Researcher: The target is isochorismatase from Pseudomonadota: MSHAPLTREGMRADIARLLHEDPSEIGDDDSLIDLGLDSMRAMNLLLLWSERGLSLDFGEFAEELTLNTWWAIVERRQKAQAGG

The starting minibinder is: VAEAIKRFYKPLLAEFQARRREIIQEGRARGLSDDEIERELRRLRREFLALARRRAAEIAAEEARERAGRLN

Structure prediction before any mutation:
């Protein structure tokens, strides 16, 4: 139920697994759409990460589809949920 | 099409979070182990993914019917 926090490298690995690519193929600023991530695969990732307890909103992730922008969202959410 | 899908996906994720909280609360009240609760959450995730896939197919079907001129 309570999981270790997501890391950028953990997210890279999850993305790579869904795209059937090696994590080294997922560049920090690469367009995830160009790498083959469609909206269903994106929803799969958001559900996977939401299962861990993060309060995620699809709208934020849909604004820019790169690992760097997604990590910034997740990092911010994890800090807010861990704060206190 | 993509915009319609985004509109449906946003509330679906919010619903997933609400259902997740219920499963945890109910499971703990019933004395389920953490492993049992995690299995239910994985099942829930798969269910919601199937719902998302079905909604995308429904939206595509509706748009195809509209282009075919079925309306008045």
């Amino acid at each position: 139920m309570s999981h270790a926090p997501l890391t950028r490298e953990g997210m890279r690995a999850d993305i790579a697994r869904l795209l059937h690519e090696d994590p080294s193929e997922i560049g920090d600023d690469d367009s995830l759409i160009d790498l083959g991530l469609d909206s269903m695969r994106a929803m799969n990732l958001l559900l996977l990460w939401s299962e861990r307890g993060l309060s995620l909103d699809f709208g934020e992730f849909a604004e820019e589809l790169t690992l760097n922008t997604w990590w910034a969202i997740v990092e911010r959410r994890q800090k807010a949920q861990a704060g206190g | 099409v993509a915009e319609a899908i985004k509109r449906f996906y946003k509330p679906l994720l919010a619903e997933f979070q609400a259902r997740r909280r219920e499963i945890i609360q109910e499971g703990r009240a019933r004395g389920l182990s953490d492993d049992e609760i995690e299995r239910e959450l994985r099942r829930l995730r798969r269910e919601f993914l199937a719902l998302a896939r079905r909604r995308a197919a429904e939206i595509a079907a509706e748009e195809a019917r509209e282009r075919a001129g079925r309306l008045n």

Every structure and binding outcome here is computed, not measured. What does A52K do in the first round?

Modeller: The modelled interface deteriorates sharply. Ala52, on binder helix 2, rests against target Met40, and with lysine no reliable pose emerges. A long, charged side chain probably fits poorly against this nonpolar spot. The start remains the running best.

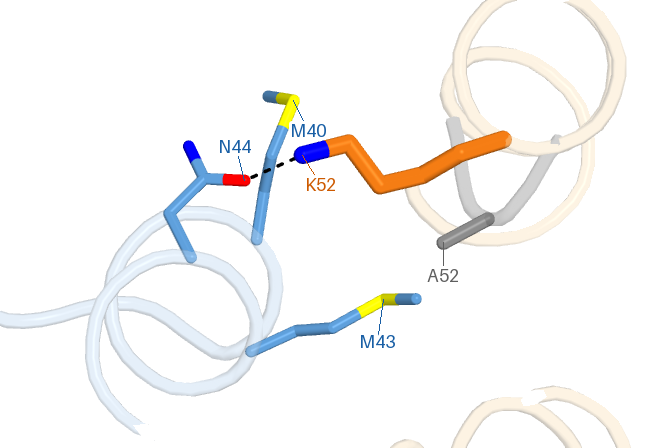
A52K is shown with the old side chain gray, the new one orange, and target Met40, Met43 and Asn44 blue. Only one of the repeated predictions is pictured each time, with dashes for its possible hydrogen bonds; only those that persist from model to model count as bonds in the text.

Researcher: What about Q17M, on helix 1?

Modeller: It is predicted to impair binding severely. Binder Gln17 hydrogen-bonds to target Ser50 and the backbone of Ser50 and Leu54. Methionine lacks the amide for those bonds, which may explain why its pose is uncertain.

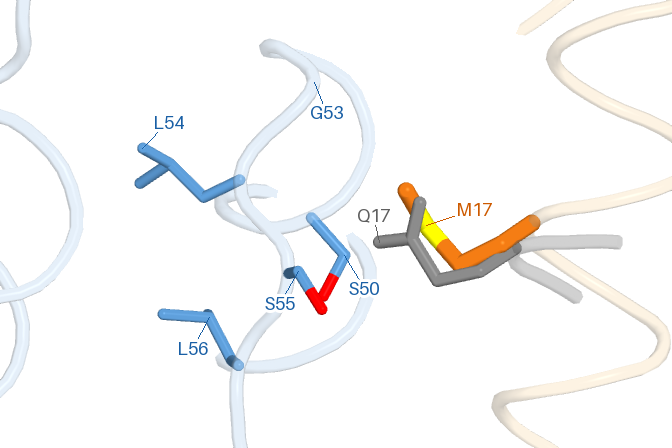
Q17M appears beside target Ser50, Leu54 and Ser55.

Researcher: And I37V, L41A, R42P and F48Y together?

Modeller: That variant is far inferior by the score, with no dependable pose. Binder Ile37 originally meets target Met1 and binder Phe48 meets Leu47, while the other two graze Glu51. Proline may disrupt helix 2, but no substitution is isolated.

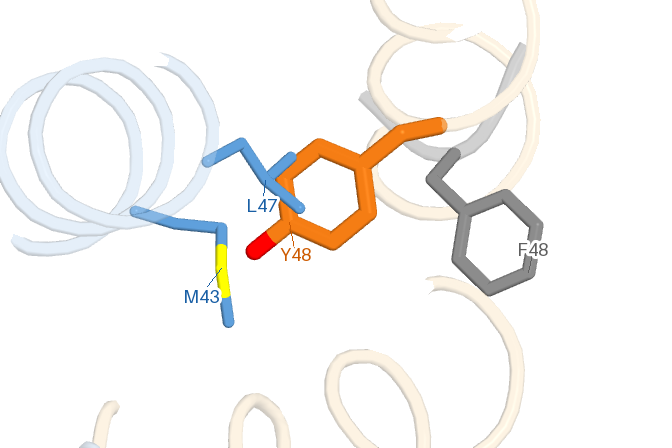
F48Y is overlaid on the earlier pose near target Met43 and Leu47.

Researcher: How do K6R, F16Y, I24P and E38D fare?

Modeller: The modelled interface deteriorates greatly, leaving no convincing placement. In the running best, binder Lys6 touches target Phe58, binder Phe16 covers Leu47, Ser50 and Glu51, and the other two touch target Met1. A helical proline is again only a suspect.

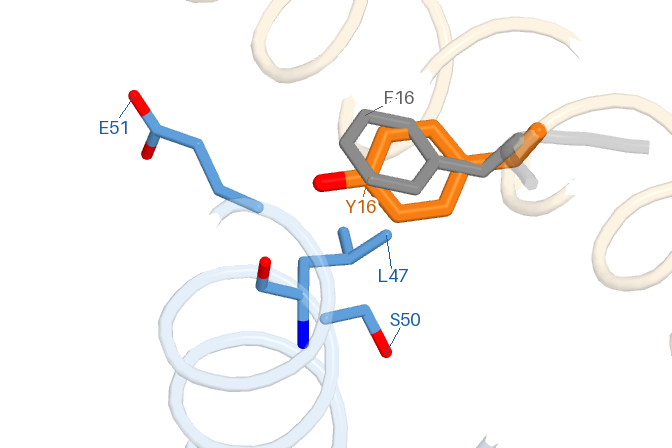
F16Y is overlaid on the earlier pose beside target Leu47, Ser50 and Glu51.

Researcher: What happens with A52I?

Modeller: It is inferior by the score. Isoleucine reaches target Met43 as well as Met40, and binder Ile5 and Tyr9 gain contacts. However, binder Leu13 leaves target Leu56 and Asp57, and binder Gln17 loses a hydrogen bond to Ser50. Bulk here may shift helix 1, so alanine stays.

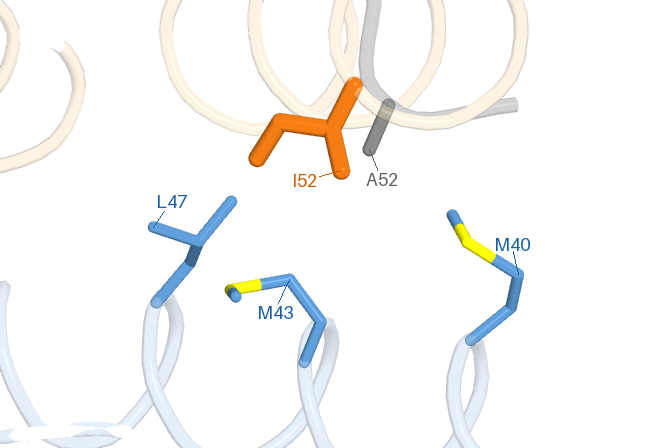
A52I is drawn with target Met40, Met43 and Leu47.

Researcher: And V1M, in the binder's N-terminal loop?

Modeller: The modelled interface improves, making this the running best. Valine has no stable partner, whereas methionine lies against target Ile33, Asp38 and Ser39, plausibly through its longer, flexible reach. Binder Ile5 also gains target Phe58, while binder Leu13 loses Asp57.

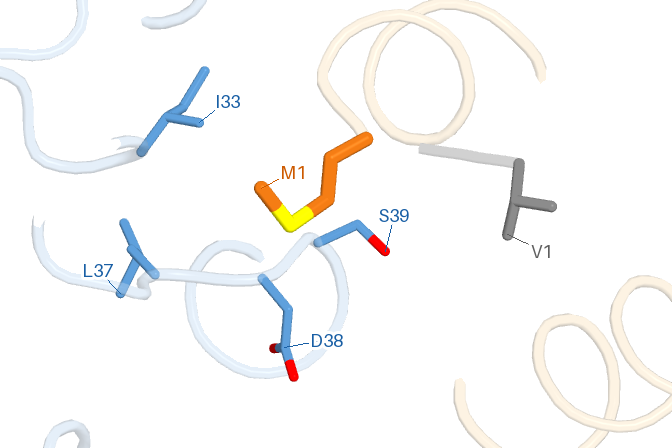
V1M appears near target Ile33, Asp38 and Ser39, with the old binder overlaid on the new pose.

Researcher: With that carried forward, what does Q17Y do?

Modeller: It is predicted to impair binding greatly. Binder Gln17 now touches target Ser55 and hydrogen-bonds to Ser50 and the Leu56 backbone. Tyrosine yields no trustworthy pose, perhaps because its rigid ring cannot reproduce those bonds.

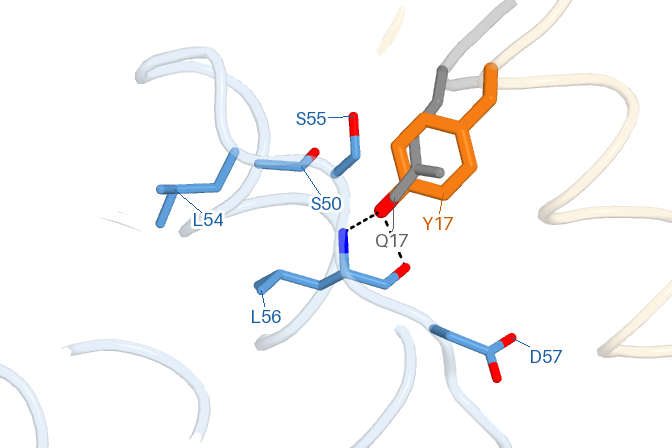
Q17Y is shown with target Ser50, Ser55 and Leu56.

Researcher: What about a round combining A2S, A56E, A60R and L71N?

Modeller: The result is far superior by the score, and all four enter the running best. None of the old residues holds a steady contact. On helix 2, Glu56 now hydrogen-bonds to target Ser39 and leans on Met40, while binder Arg60 brushes Ser39. Binder Ser2 and Asn71 stay unengaged, and target Phe58 trades binder Ile5 for binder Met1. Glutamate accepting a bond from the serine hydroxyl could help, but the credit belongs to the group.

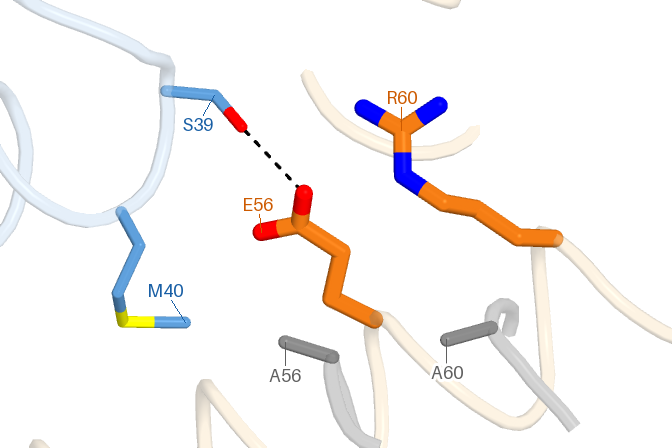
A56E and A60R are drawn with target Ser39 and Met40.

Researcher: How does K10N compare?

Modeller: The modelled interface deteriorates markedly. Lys10, on binder helix 1, only skims target Asp57 and Phe58 at this stage. Asparagine contacts Phe58 and hydrogen-bonds to the backbone of Phe58 and Gly59, so the contacts do not explain the result.

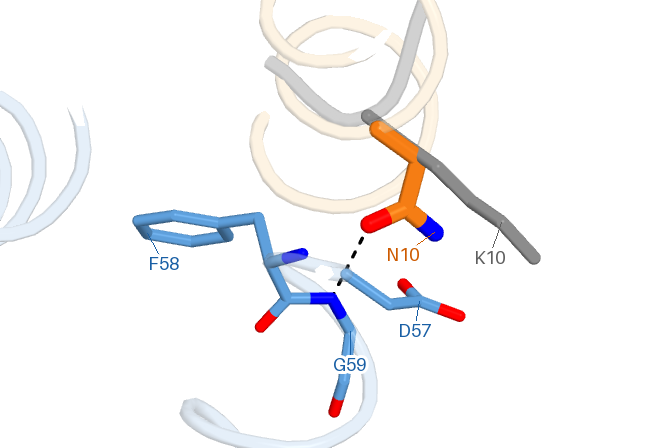
K10N appears beside target Asp57, Phe58 and Gly59.

Researcher: And Q17V?

Modeller: Valine is predicted to impair binding. Glutamine's hydrogen bonds give way to glancing contact with target Ser50, Leu54 and Ser55. As with methionine and tyrosine, the likely problem is losing a well-placed polar tip.

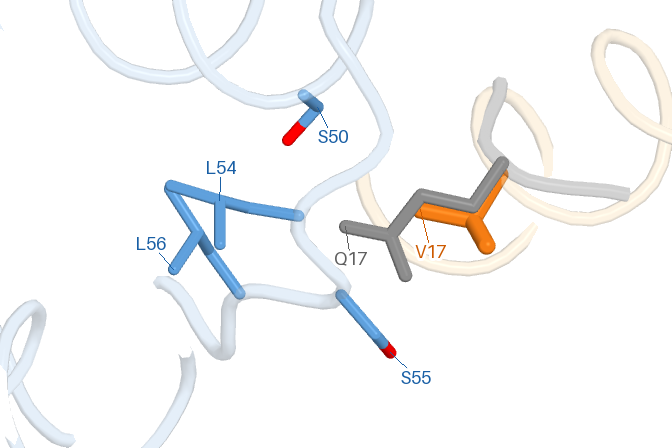
Q17V is shown near target Ser50, Leu54 and Ser55.

Researcher: What follows from R20Y, farther along helix 1?

Modeller: By the score it is far inferior. Binder Arg20 lies against target Glu51 and Gly53 and hydrogen-bonds to the Glu51 backbone. Tyrosine instead meets target Leu47 in an altered pose, suggesting that arginine helps position the binder at the end of this target helix.

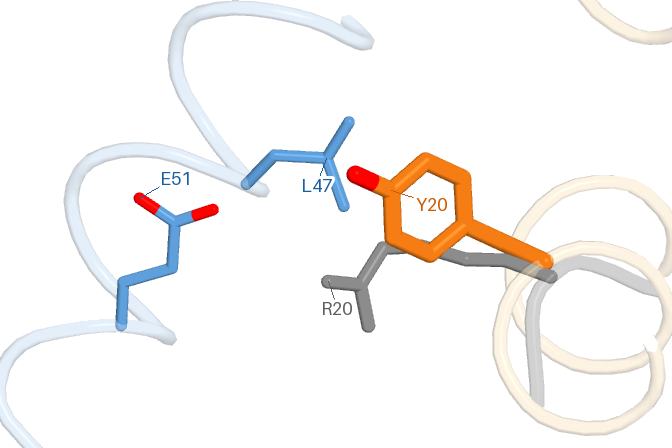
R20Y appears with target Leu47 and Glu51, with the old binder overlaid on the new pose.

Researcher: What does M1F do?

Modeller: The modelled interface deteriorates substantially. Binder Met1 touches target Ser39 and Phe58, and phenylalanine adds Asp38, Ala42, Ala62 and Leu65. Binder Ile5 and Lys10 gain contacts too, but binder Arg53 loses target Met40, and binder Glu56 loses its bond to Ser39. The ring may be accommodated at helix 2's expense.

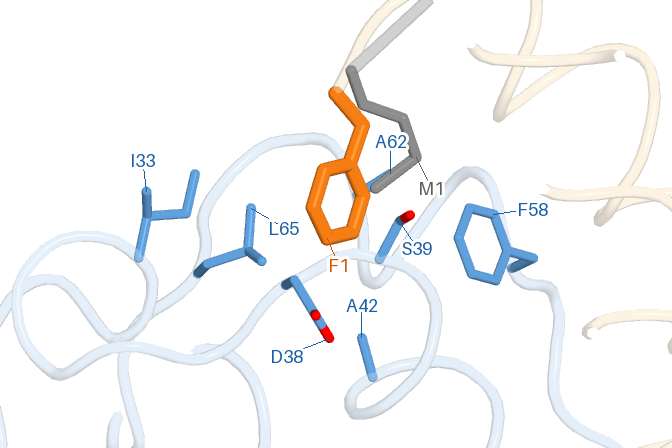
M1F is drawn among target Asp38, Ser39, Ala42, Phe58, Ala62 and Leu65.

Researcher: And M1F with K6R, Y9F and Q17E?

Modeller: That combination is inferior to the running best by the score. Binder Phe1 again spreads across a wider patch, and Arg6 adds a backbone hydrogen bond at target Ala62. Binder Phe9 adds target Met40, while binder Glu17 keeps glutamine's bonds and adds one to Ser55. These gains do not account for the decline.

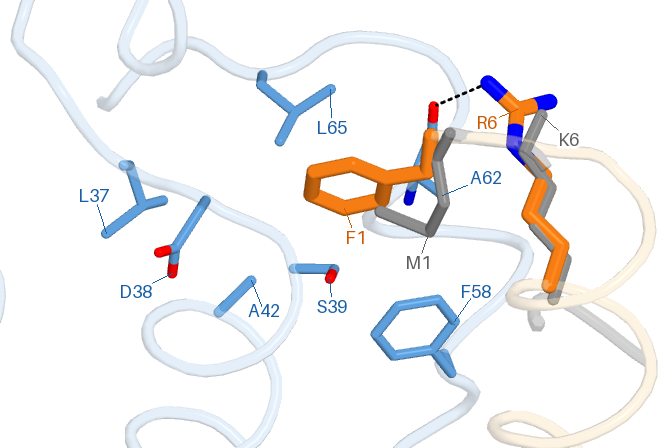
M1F and K6R appear with target Ser39, Phe58, Ala62 and Leu65.

Researcher: How about Y9V alone?

Modeller: It is predicted to impair binding heavily. Tyr9, on binder helix 1, spans target Ser39, Met43 and Phe58, and valine loses Ser39. Although binder Ala52 gains Met43, binder Leu13 loses Leu56, and binder Gln17 loses its Ser50 bond and Ser55 contact. The aromatic ring probably helps seat the whole helix.

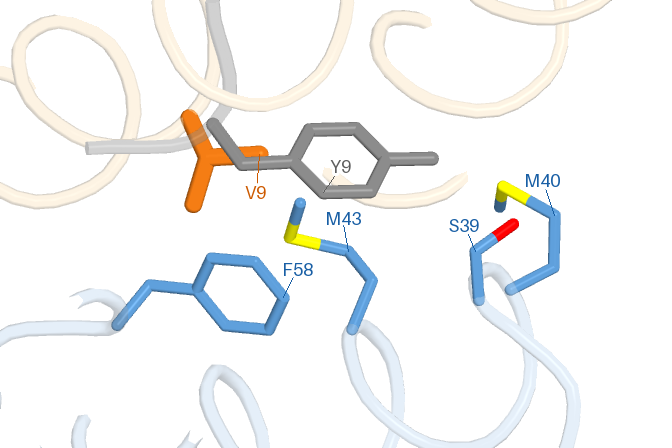
Y9V is shown beside target Ser39, Met43 and Phe58.

Researcher: What comes of L51Y, on helix 2?

Modeller: The modelled interface improves, and Tyr51 joins the running best. Neither leucine nor tyrosine steadily touches the target, but binder Lys10 regains a salt bridge with target Asp57 that the starting design has. The benefit seems indirect, and its mechanism is unclear.

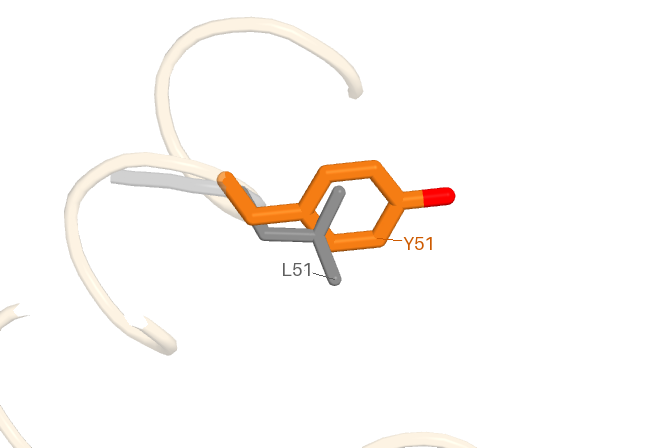
L51Y is shown with no target residue near enough to draw.

Researcher: And I5S, Y9V, Q17I and A52L?

Modeller: They are far inferior by the score, with no reliable pose. Binder Ile5 only grazes target Ser39, but the other substitutions remove the ring against Met43 and Phe58, the amide bonded to Ser50, Ser55 and Leu56, and the small side chain beside Met40. Earlier rounds make each of those a plausible contributor.

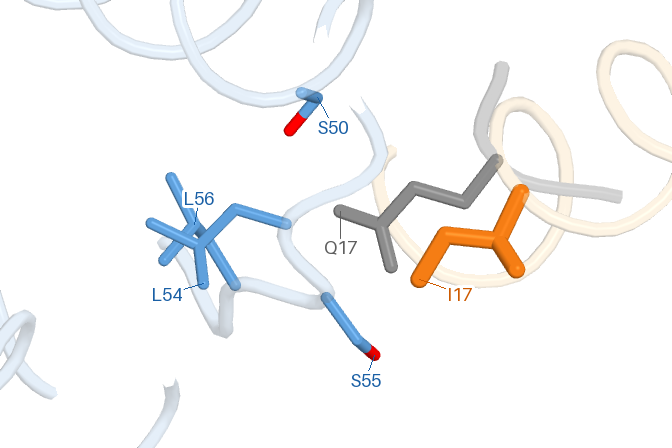
Q17I is overlaid on the earlier pose near target Ser50, Ser55 and Leu56.

Researcher: Which design ranks highest overall?

Modeller: The one carrying V1M, A2S, L51Y, A56E, A60R and L71N. It is far superior to the start by the score, with a confidently predicted interface: MSEAIKRFYKPLLAEFQARRREIIQEGRARGLSDDEIERELRRLRREFLAYARRREAEIRAEEARERAGRNN

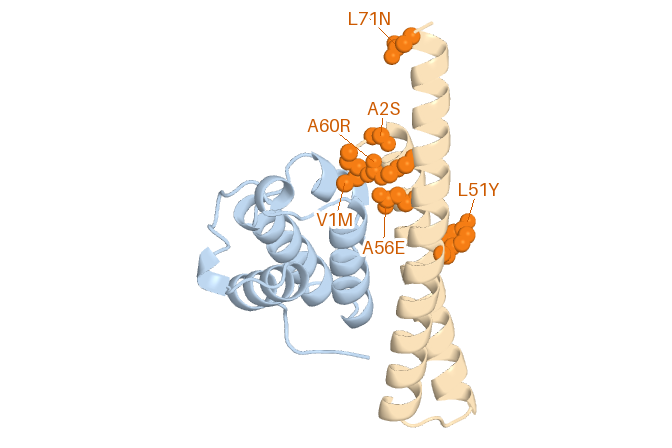
The final complex shows the target pale blue, the binder pale orange and side chains differing from the start as orange spheres.

Researcher: What does this target want from a binder?

Modeller: The predictions favor a hydrophobic core with polar anchors. Binder Tyr9, Leu12, Leu13, Phe16, Phe48 and Leu49 cover a patch formed by target Met43, Leu46, Leu47, Leu56 and Phe58. Binder Gln17 and Arg20 supply hydrogen bonds around target Ser50, while binder Lys10 and Arg45 pair with Asp57 and Glu51 respectively.

They also favor flexible methionine at binder position 1, an aromatic ring at 9 and small alanine at 52. Binder Glu56 and Arg60 both end up hydrogen-bonded to target Ser39, though their support comes from a combined round.

They disfavor bulk at 52, phenylalanine at 1, valine at 9, asparagine at 10, nonpolar or aromatic residues at 17, tyrosine at 20 and possibly prolines within helices. Extra contacts alone do not ensure better predicted binding, especially when existing anchors are lost.